# A minibinder against methylated-DNA--[protein]-cysteine S-methyltransferase

The binder covers a patch of loops and helices on methylated-DNA--[protein]-cysteine S-methyltransferase, a DNA repair protein from Alphaproteobacteria. It is a 93-residue minibinder that meets this surface with its second and third helices. All structures and binding effects here are computed rather than measured, and may be mistaken.

Target sequence: MYNYNEITFKTSLGNIQLASKNKEIVSIQFTTKNLKQSNLALLNKAKKQIEEYILGQRKLFDIKINPEGTEFQKTVWKKLYTIPYGKTVSYLKLANSLNTSPRAIGNACGKNPLLIVIPCHRVLSIKKELTGFSALGGIITKKKLLKIENIKI

Starting binder: LEDFFNSLVDQLWDATLDPKANLVDFENFVHDLRAKLWDRIEKEAEEEYSDFSEKDLDKKISQVQDYYFDRFAEEHEEAKAIFLENKRKLANQ

In silico complex, binder last:
């Protein structure tokens, strides 16, 4: 039996929904859904850390995550997780690192279930063009995340 | 690179002793160490393997990153536990 819980809270980037299963965060998404509270300490801890990040106060997250997906997707997301705050890599560099194509990298980035925390916004084209961000708000949201991290495009 | 990594680990453990730092301060410092490691790995690989193709260089950098970041993550988990224990001890004085 799954112990699924969620919280939806307002931020300067829009509403964010977090979901947990079995004491791990499994989803972070932008949403237009109504606000929703939770008494679950895990969700409120994650909410606080995301708020701190958006305010420029936090550079490293301390939450347990469990992104669900194919083995290839998880390999890509694990590699994304190593990209430090304020750094970027190209789709081509990641593709070379994982012996795959830039298009396959882009598809896996688009399926990222844990926005912000798994930093797909830190992946750019070689020309540093804003492409391939499929979250609500799209490229505008990606630009805002990069601005929080002081990354110039 | 191994000596540089060991110096970062030393700095990590020294940070567990800072009585003025809160957990966010500690984690942001850990991030600073991770960023230094990231930059040094790229710099040393580009210098040492300058005759590699771009694809082979990217593969090599990725292998070195996996090796050192996995090791650093283990040190981080241990150091964080000690940092929190030290804060608990200070609160009980």
């Amino acid at each position: 039996m799954y112990n699924y819980n969620e919280i939806t809270f307002k931020t300067s980037l829009g509403n964010i929904q977090l979901a947990s299963k079995n004491k791990e965060i499994v989803s972070i998404q932008f949403t237009t859904k109504n606000l929703k509270q939770s008494n679950l300490a895990l969700l409120n801890k994650a909410k606080k850390q995301i708020e701190e990040y958006i305010l420029g106060q936090r550079k490293l997250f301390d939450i347990k995550i469990n992104p669900e997906g194919t083995e290839f997707q998880k390999t890509v997301w694990k590699k994304l997780y190593t990209i430090p705050y304020g750094k970027t890599v190209s789709y081509l560099k990641l593709a070379n690192s994982l012996n795959t194509s830039p298009r396959a990298i882009g598809n896996a980035c688009g399926k990222n279930p844990l926005l912000i925390v798994i930093p797909c916004h830190r992946v750019l084209s070689i020309k540093k063009e804003l492409t391939g961000f499929s979250a609500l708000g799209g490229i505008i949201t990606k630009k805002k995340l990069l601005k929080i991290e002081n990354i110039k495009i | 690179l191994e000596d540089f990594f060991n110096s970062l680990v030393d700095q990590l453990w020294d940070a567990t002793l800072d009585p003025k730092a809160n957990l966010v301060d500690f984690e942001n410092f850990v991030h600073d160490l991770r960023a230094k490691l990231w930059d040094r790995i790229e710099k040393e690989a580009e210098e040492e393997y300058s005759d590699f193709s771009e694809k082979d260089l990217d593969k090599k950098i990725s292998q070195v990153q996996d090796y050192y970041f996995d090791r650093f993550a283990e040190e981080h988990e241990e150091a964080k536990a000690i940092f929190l224990e030290n804060k608990r001890k200070l609160a009980n004085q």

Binder helix 2 lies across two target loops, Gln57 to Asp62 and Ile83 to Val89. Helix 3 faces the target's helical residues Lys79, Lys93, Asn96 and Ser97. Each trial mutates the parent, meaning the best design so far, and is compared with it.

## Polar contacts on helices 2 and 3

The first trial changes binder Asn28 to Trp. The asparagine rests against target Lys59 and hydrogen bonds to the backbone of Gln57 and Lys59. Should this mutation be adopted, the target is predicted to be held about equally tightly, so the parent stays. The tryptophan lies against both residues without those bonds, and its larger surface may make up for them.

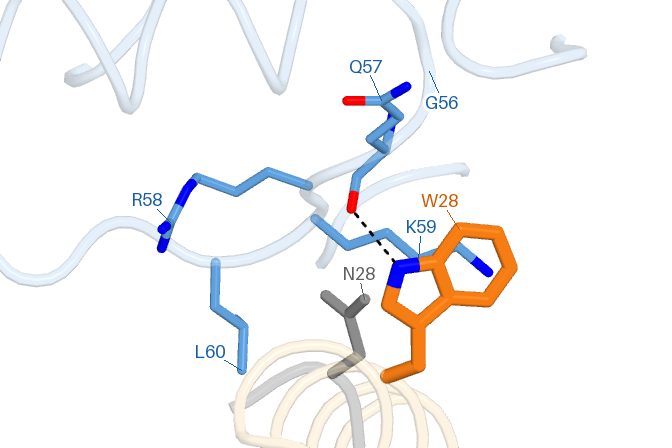
Asn28 to Trp beside target Gln57 and Lys59, with the old side chain gray, the new one orange and target residues blue. Only one of the repeated predictions is pictured each time, with dashes for its possible hydrogen bonds; the text follows the consensus of the predictions, so the two can differ.

Binder Asp58, which touches target Lys93 and Asn96, salt bridging to the first and hydrogen bonding to the second, changes to Phe. This form of the binder is predicted to grip the target less tightly. The ring still touches both, and a backbone hydrogen bond to target Ser97 appears, but the side-chain bonds are gone. This polar spot probably suits a carboxylate better than a hydrophobic ring.

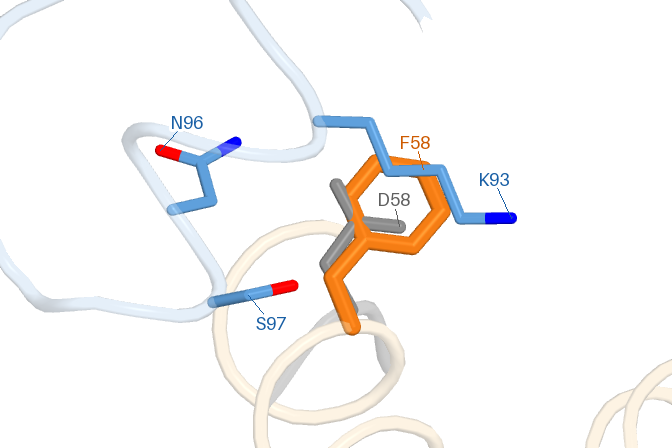
Asp58 to Phe with target Lys93, Asn96 and Ser97.

Consider His31 to Leu, where the binder's histidine sits against target Lys59 and Tyr85 and hydrogen bonds to the Tyr85 backbone. Relative to the parent, predicted affinity is lowered. Leucine keeps both neighbors and adds target Pro84, but its side chain cannot hydrogen bond, which is the likely cost.

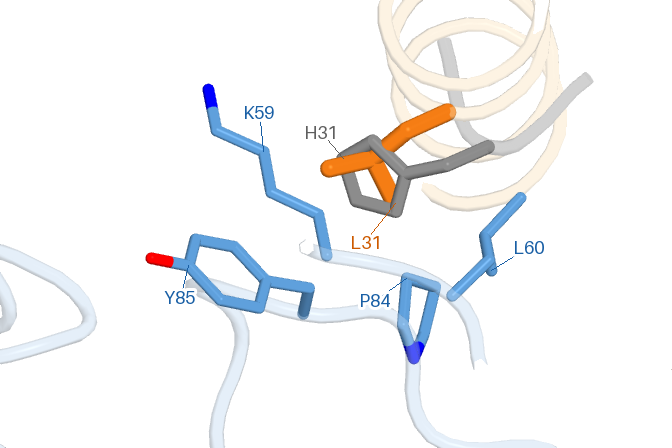
His31 to Leu with target Lys59, Pro84 and Tyr85.

Arg34 to Gln and Ala35 to Lys come together. Binder Arg34 grazes target Leu60, Tyr81, Thr82 and Pro84, while Ala35 grazes Pro84 and Lys87. The variant's computed affinity comes out behind the parent's. Gln34 brushes only Leu60 and Pro84, and Lys35 lies against target Lys87. Either the shorter reach or the adjacent positive charges could be responsible.

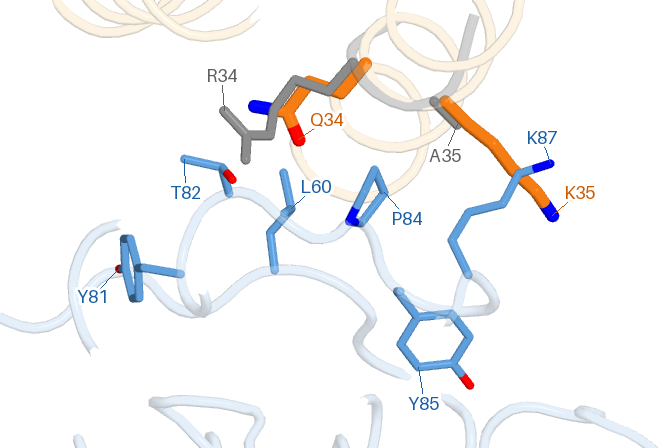
Arg34 to Gln and Ala35 to Lys near target Leu60, Pro84 and Lys87.

## The two target loops and the helical face

One trial pairs Glu27 to Ile with Ile61 to Tyr. Binder Glu27 sits near the similarly charged target Asp62, and Ile61 only brushes target Lys93. With both adopted, the target is expected to be held far more weakly. The modelled binder has no reliable placement, so there are no new contacts to interpret.

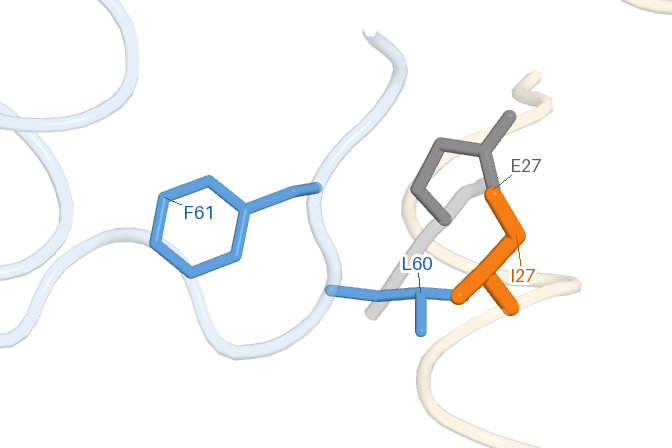
Glu27 to Ile near target Leu60 and Phe61, overlaid on the parent's pose.

Glu27 to Thr and His31 to Gln alter the binder's neighbor of target Asp62 and its bonding partner for the Tyr85 backbone. This form is predicted to grip far less tightly. Its position on the target is uncertain, and the two effects cannot be separated.

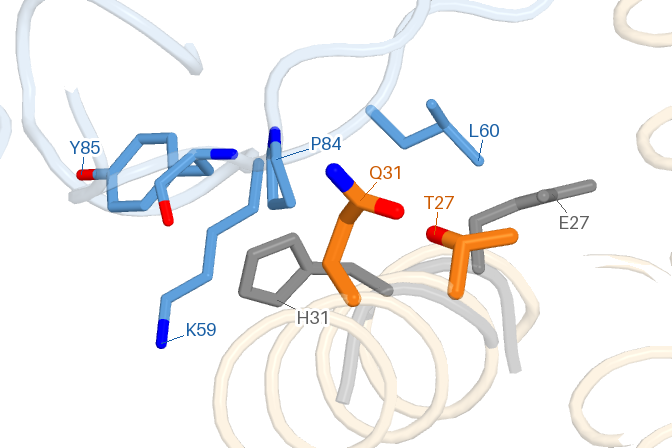
His31 to Gln and Glu27 to Thr near target Lys59, Leu60 and Tyr85.

Take Trp38 to Met with Lys55 to Gln. Binder Trp38 covers target Ile83, Pro84, Lys87 and Val89, and Lys55 leans on Asn96. Predicted affinity is greatly lowered, and no dependable complex emerges. Methionine may be too slender to replace the broad ring, though the glutamine could contribute.

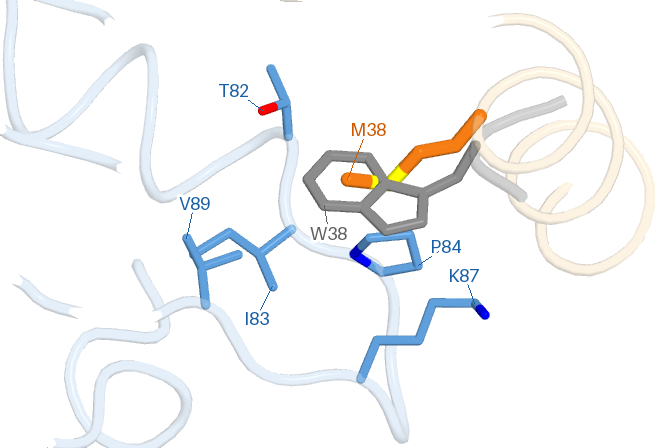
Trp38 to Met with target Ile83, Pro84, Lys87 and Val89.

Binder Ser62 changes to Thr. The serine touches target Ser97 and hydrogen bonds to Lys79 through both backbone and side chain. The variant's modelled affinity comes out behind. Threonine keeps the side-chain bond and the Ser97 contact, but the backbone bond disappears, as does binder Asp66's salt bridge to Lys79. The added methyl group probably crowds this spot.

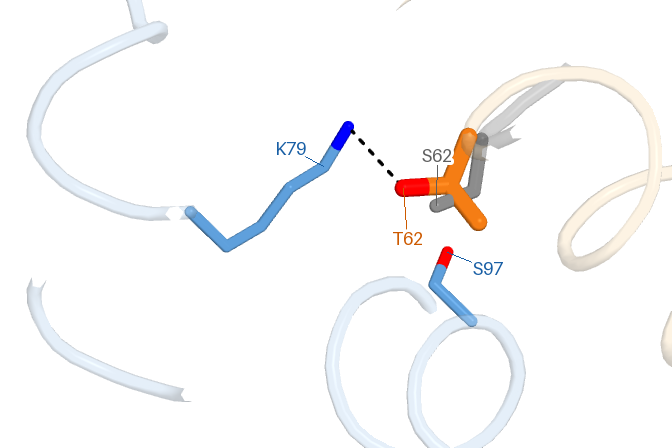
Ser62 to Thr with target Lys79 and Ser97.

Glu27 to Ala, on its own, removes the binder's negative charge near target Asp62. Should it be adopted, the target is predicted to be held far more weakly, with no trustworthy binding pose. The glutamate therefore seems important despite the apparent repulsion, though its contacts do not explain why. Its loss might also account for both earlier pairs involving this position.

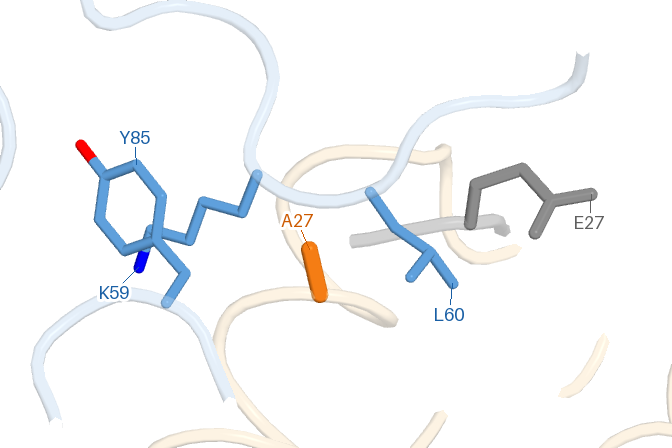
Glu27 to Ala near target Lys59, Leu60 and Tyr85, overlaid on the parent's pose.

Trp38 to Arg accompanies Lys59 to Ile. The binder's tryptophan covers target Ile83, Pro84, Lys87 and Val89, while the binder's own Lys59 skims target Asn96 and Ser97. This form is expected to grip far less tightly, and its placement is unresolved. Arginine plausibly suits a largely nonpolar patch beside a lysine poorly, but it is not tested alone.

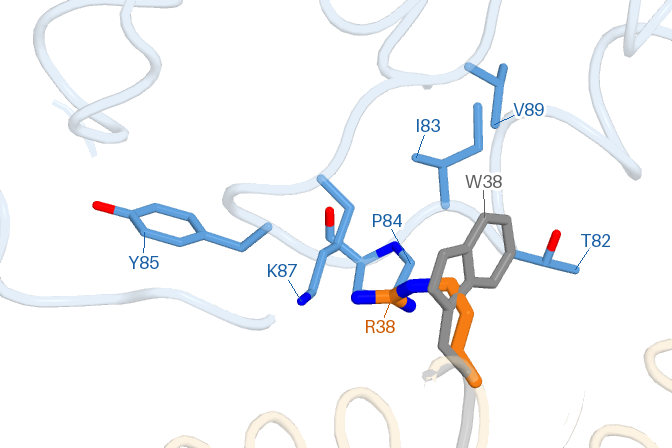
Trp38 to Arg near target Ile83, Pro84, Lys87 and Val89, overlaid on the parent's pose.

Consider Asp58 to Thr with Gln65 to His. Binder Asp58 bonds to target Lys93 and Asn96, and Gln65 hydrogen bonds to target Lys79. Computed affinity is sharply lowered, and the model settles on no convincing arrangement. Disturbing two polar contact points on helix 3 at once may be the cause.

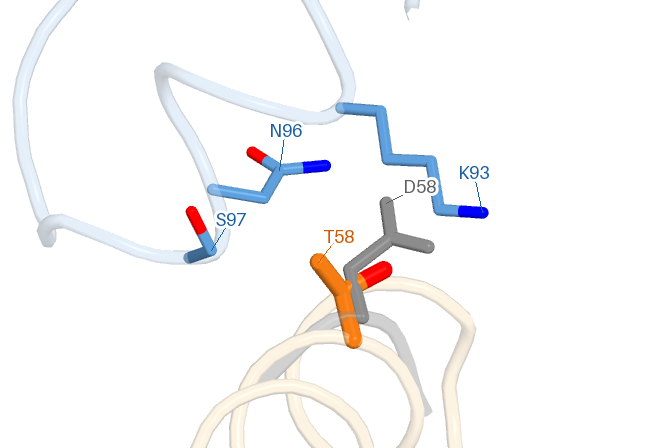
Asp58 to Thr with target Lys93, Asn96 and Ser97.

Gln65 to Glu changes only the binder's hydrogen bond partner for target Lys79. This variant's predicted affinity comes out ahead, and it becomes the parent. The hydrogen bond turns into a salt bridge. Glutamate has nearly the same shape as glutamine, so the benefit likely comes from its charge, which joins binder Asp66 in pairing with the lysine.

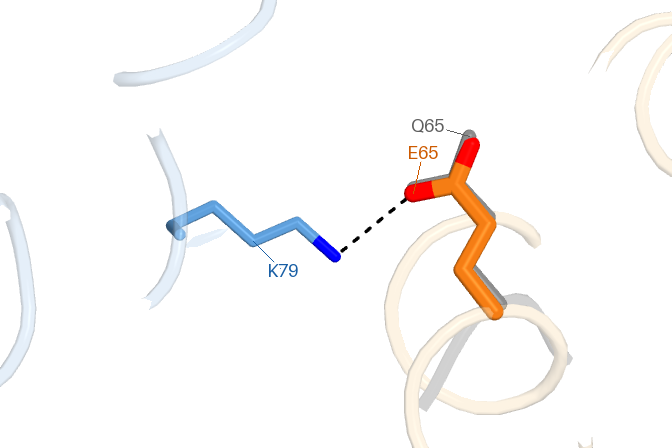
Gln65 to Glu with target Lys79.

## Around target Arg58, Leu60 and Tyr85

Glu27 to Leu and His31 to Glu replace the binder's acid near target Asp62 and its histidine against Lys59 and Tyr85. With both adopted, the target is predicted to be held far more weakly. Leu27 touches target Leu60 and Asp62, while Glu31 keeps the Tyr85 backbone bond and adds Leu60 and Pro84. The binder shifts, gaining an Asp32 salt bridge to target Lys59 and an Arg34 bond to the Thr82 backbone, while helix 3 loses some packing against target Lys93 and Asn96. Given the alanine result, losing Glu27 is a likely cause.

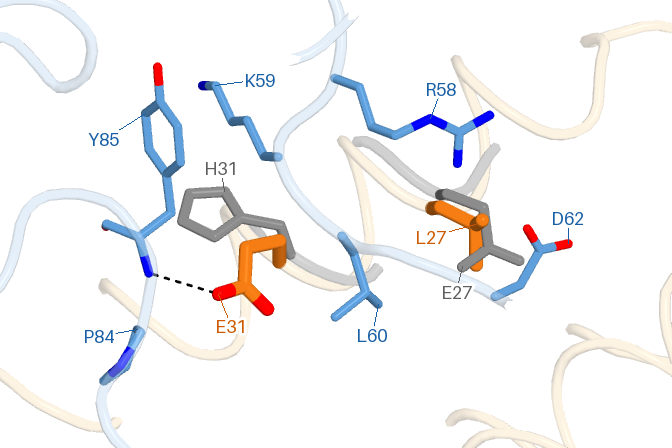
His31 to Glu and Glu27 to Leu among target Lys59, Leu60, Asp62 and Tyr85.

Glu27 to Lys reverses the binder's charge near target Asp62, and comes with Lys55 to Gln at the contact with target Asn96. This form is predicted to grip less tightly. Lys27 touches Leu60 and forms a salt bridge with Asp62, and Gln55 still meets Asn96, but binder Ser62 loses its backbone bond to Lys79. A new salt bridge evidently does not guarantee a gain, although neither mutation is isolated.

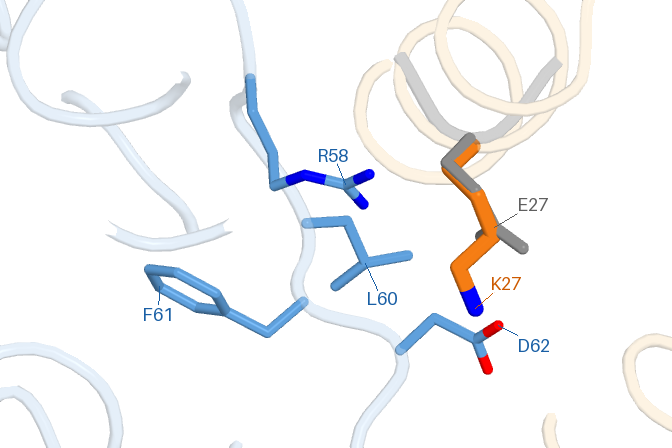
Glu27 to Lys with target Arg58, Leu60 and Asp62.

Take Phe4 to His with Val24 to Leu. Binder Phe4, on helix 1, has no lasting target contact, and Val24 just reaches target Glu52, Gln57 and Arg58. Predicted affinity is raised, and both mutations pass into the parent. Leu24 settles against Gln57 and Arg58, while His4 still makes no stable contact. Leucine's longer reach is the more plausible explanation, but an indirect effect of His4 remains possible.

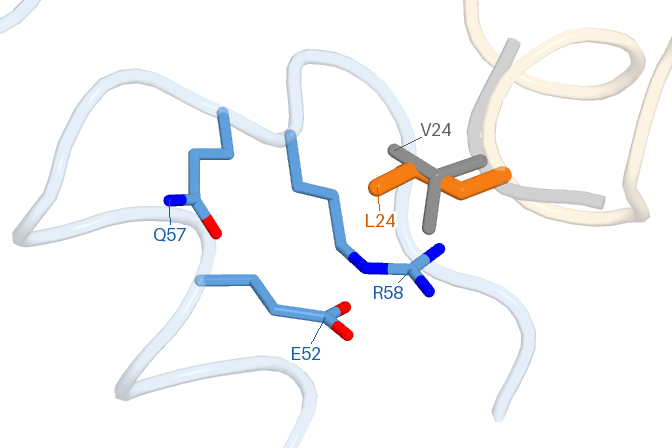
Val24 to Leu with target Glu52, Gln57 and Arg58.

His31 to Glu now appears alone. In this parent the binder's histidine touches target Lys59, Leu60 and Tyr85 and bonds to the Tyr85 backbone. The variant's computed affinity comes out ahead, and the mutation is carried forward. Glutamate keeps those contacts and adds Pro84. Binder Glu27 now meets Leu60, and Arg34 leaves Leu60 to bond with the backbone of target Tyr81 and Thr82, though Asp58 loses its Lys93 salt bridge.

Unlike leucine, glutamate preserves the Tyr85 bond, and its charge probably suits nearby target Lys59. This also points to Leu27 as the liability in the earlier pair, although the parents differ.

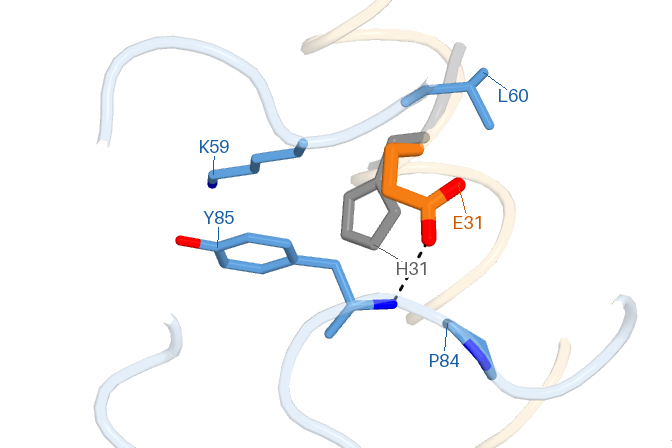
His31 to Glu with target Lys59, Leu60, Pro84 and Tyr85.

## Beside target Lys79

Ser62 to Gly removes the binder side chain that bonds to target Lys79 and touches Ser97. Should it be adopted, the target is expected to be held about equally tightly, so serine stays. Glycine retains the backbone bond to Lys79. Binder Ile61 gains contact with target Lys93 and Asp70 pairs with target Lys78, while Trp38 loses Val89 and Asp58 loses a backbone bond to Ser97. Together with the threonine result, this suggests that small size matters more here than a hydroxyl.

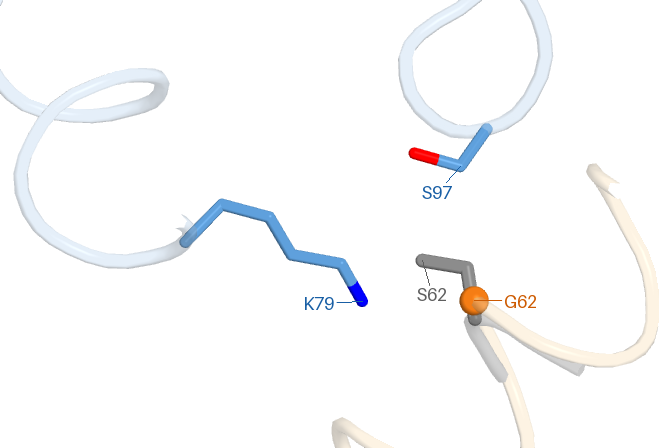
Ser62 to Gly with target Lys79 and Ser97.

## The assembled interface

The best design overall carries Phe4 to His, Val24 to Leu, His31 to Glu and Gln65 to Glu. It is predicted to bind far more tightly than the starting binder, with a confidently modelled interface.

Final binder: LEDHFNSLVDQLWDATLDPKANLLDFENFVEDLRAKLWDRIEKEAEEEYSDFSEKDLDKKISQVEDYYFDRFAEEHEEAKAIFLENKRKLANQ

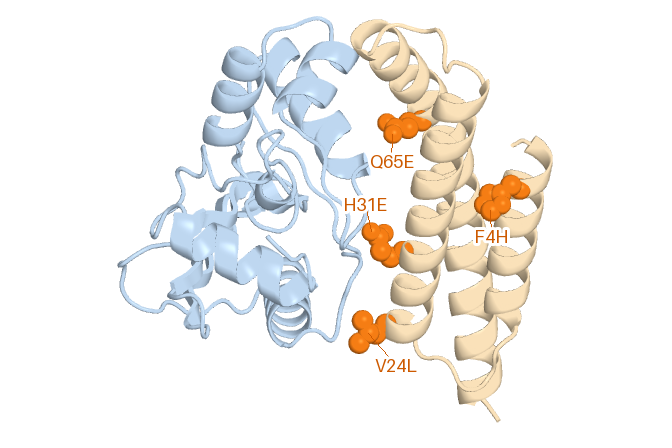
The whole final complex, with the target pale blue, the binder pale orange and the side chains that differ from the start as orange spheres.

The predictions favor acidic binder residues facing the target's lysines. Glu65 and Asp66 pair with target Lys79, and the untested Asp32, Asp39 and Glu42 pair with target Lys59, Lys87 and Lys93. Binder position 31 does best with a glutamate that bonds to the target's Tyr85 backbone, position 58 with an aspartate beside Lys93 and Asn96, and position 62 with a small residue, serine or glycine.

On less direct evidence, the predictions also favor binder Trp38 over the target's Ile83 to Val89 loop, Leu24 against Arg58, and Arg34 reaching the backbone of Tyr81 and Thr82. They disfavor leucine at binder position 31, phenylalanine at 58 and threonine at 62. Above all, they favor keeping Glu27 despite its nearness to target Asp62, since every variant lacking it is predicted to bind more weakly.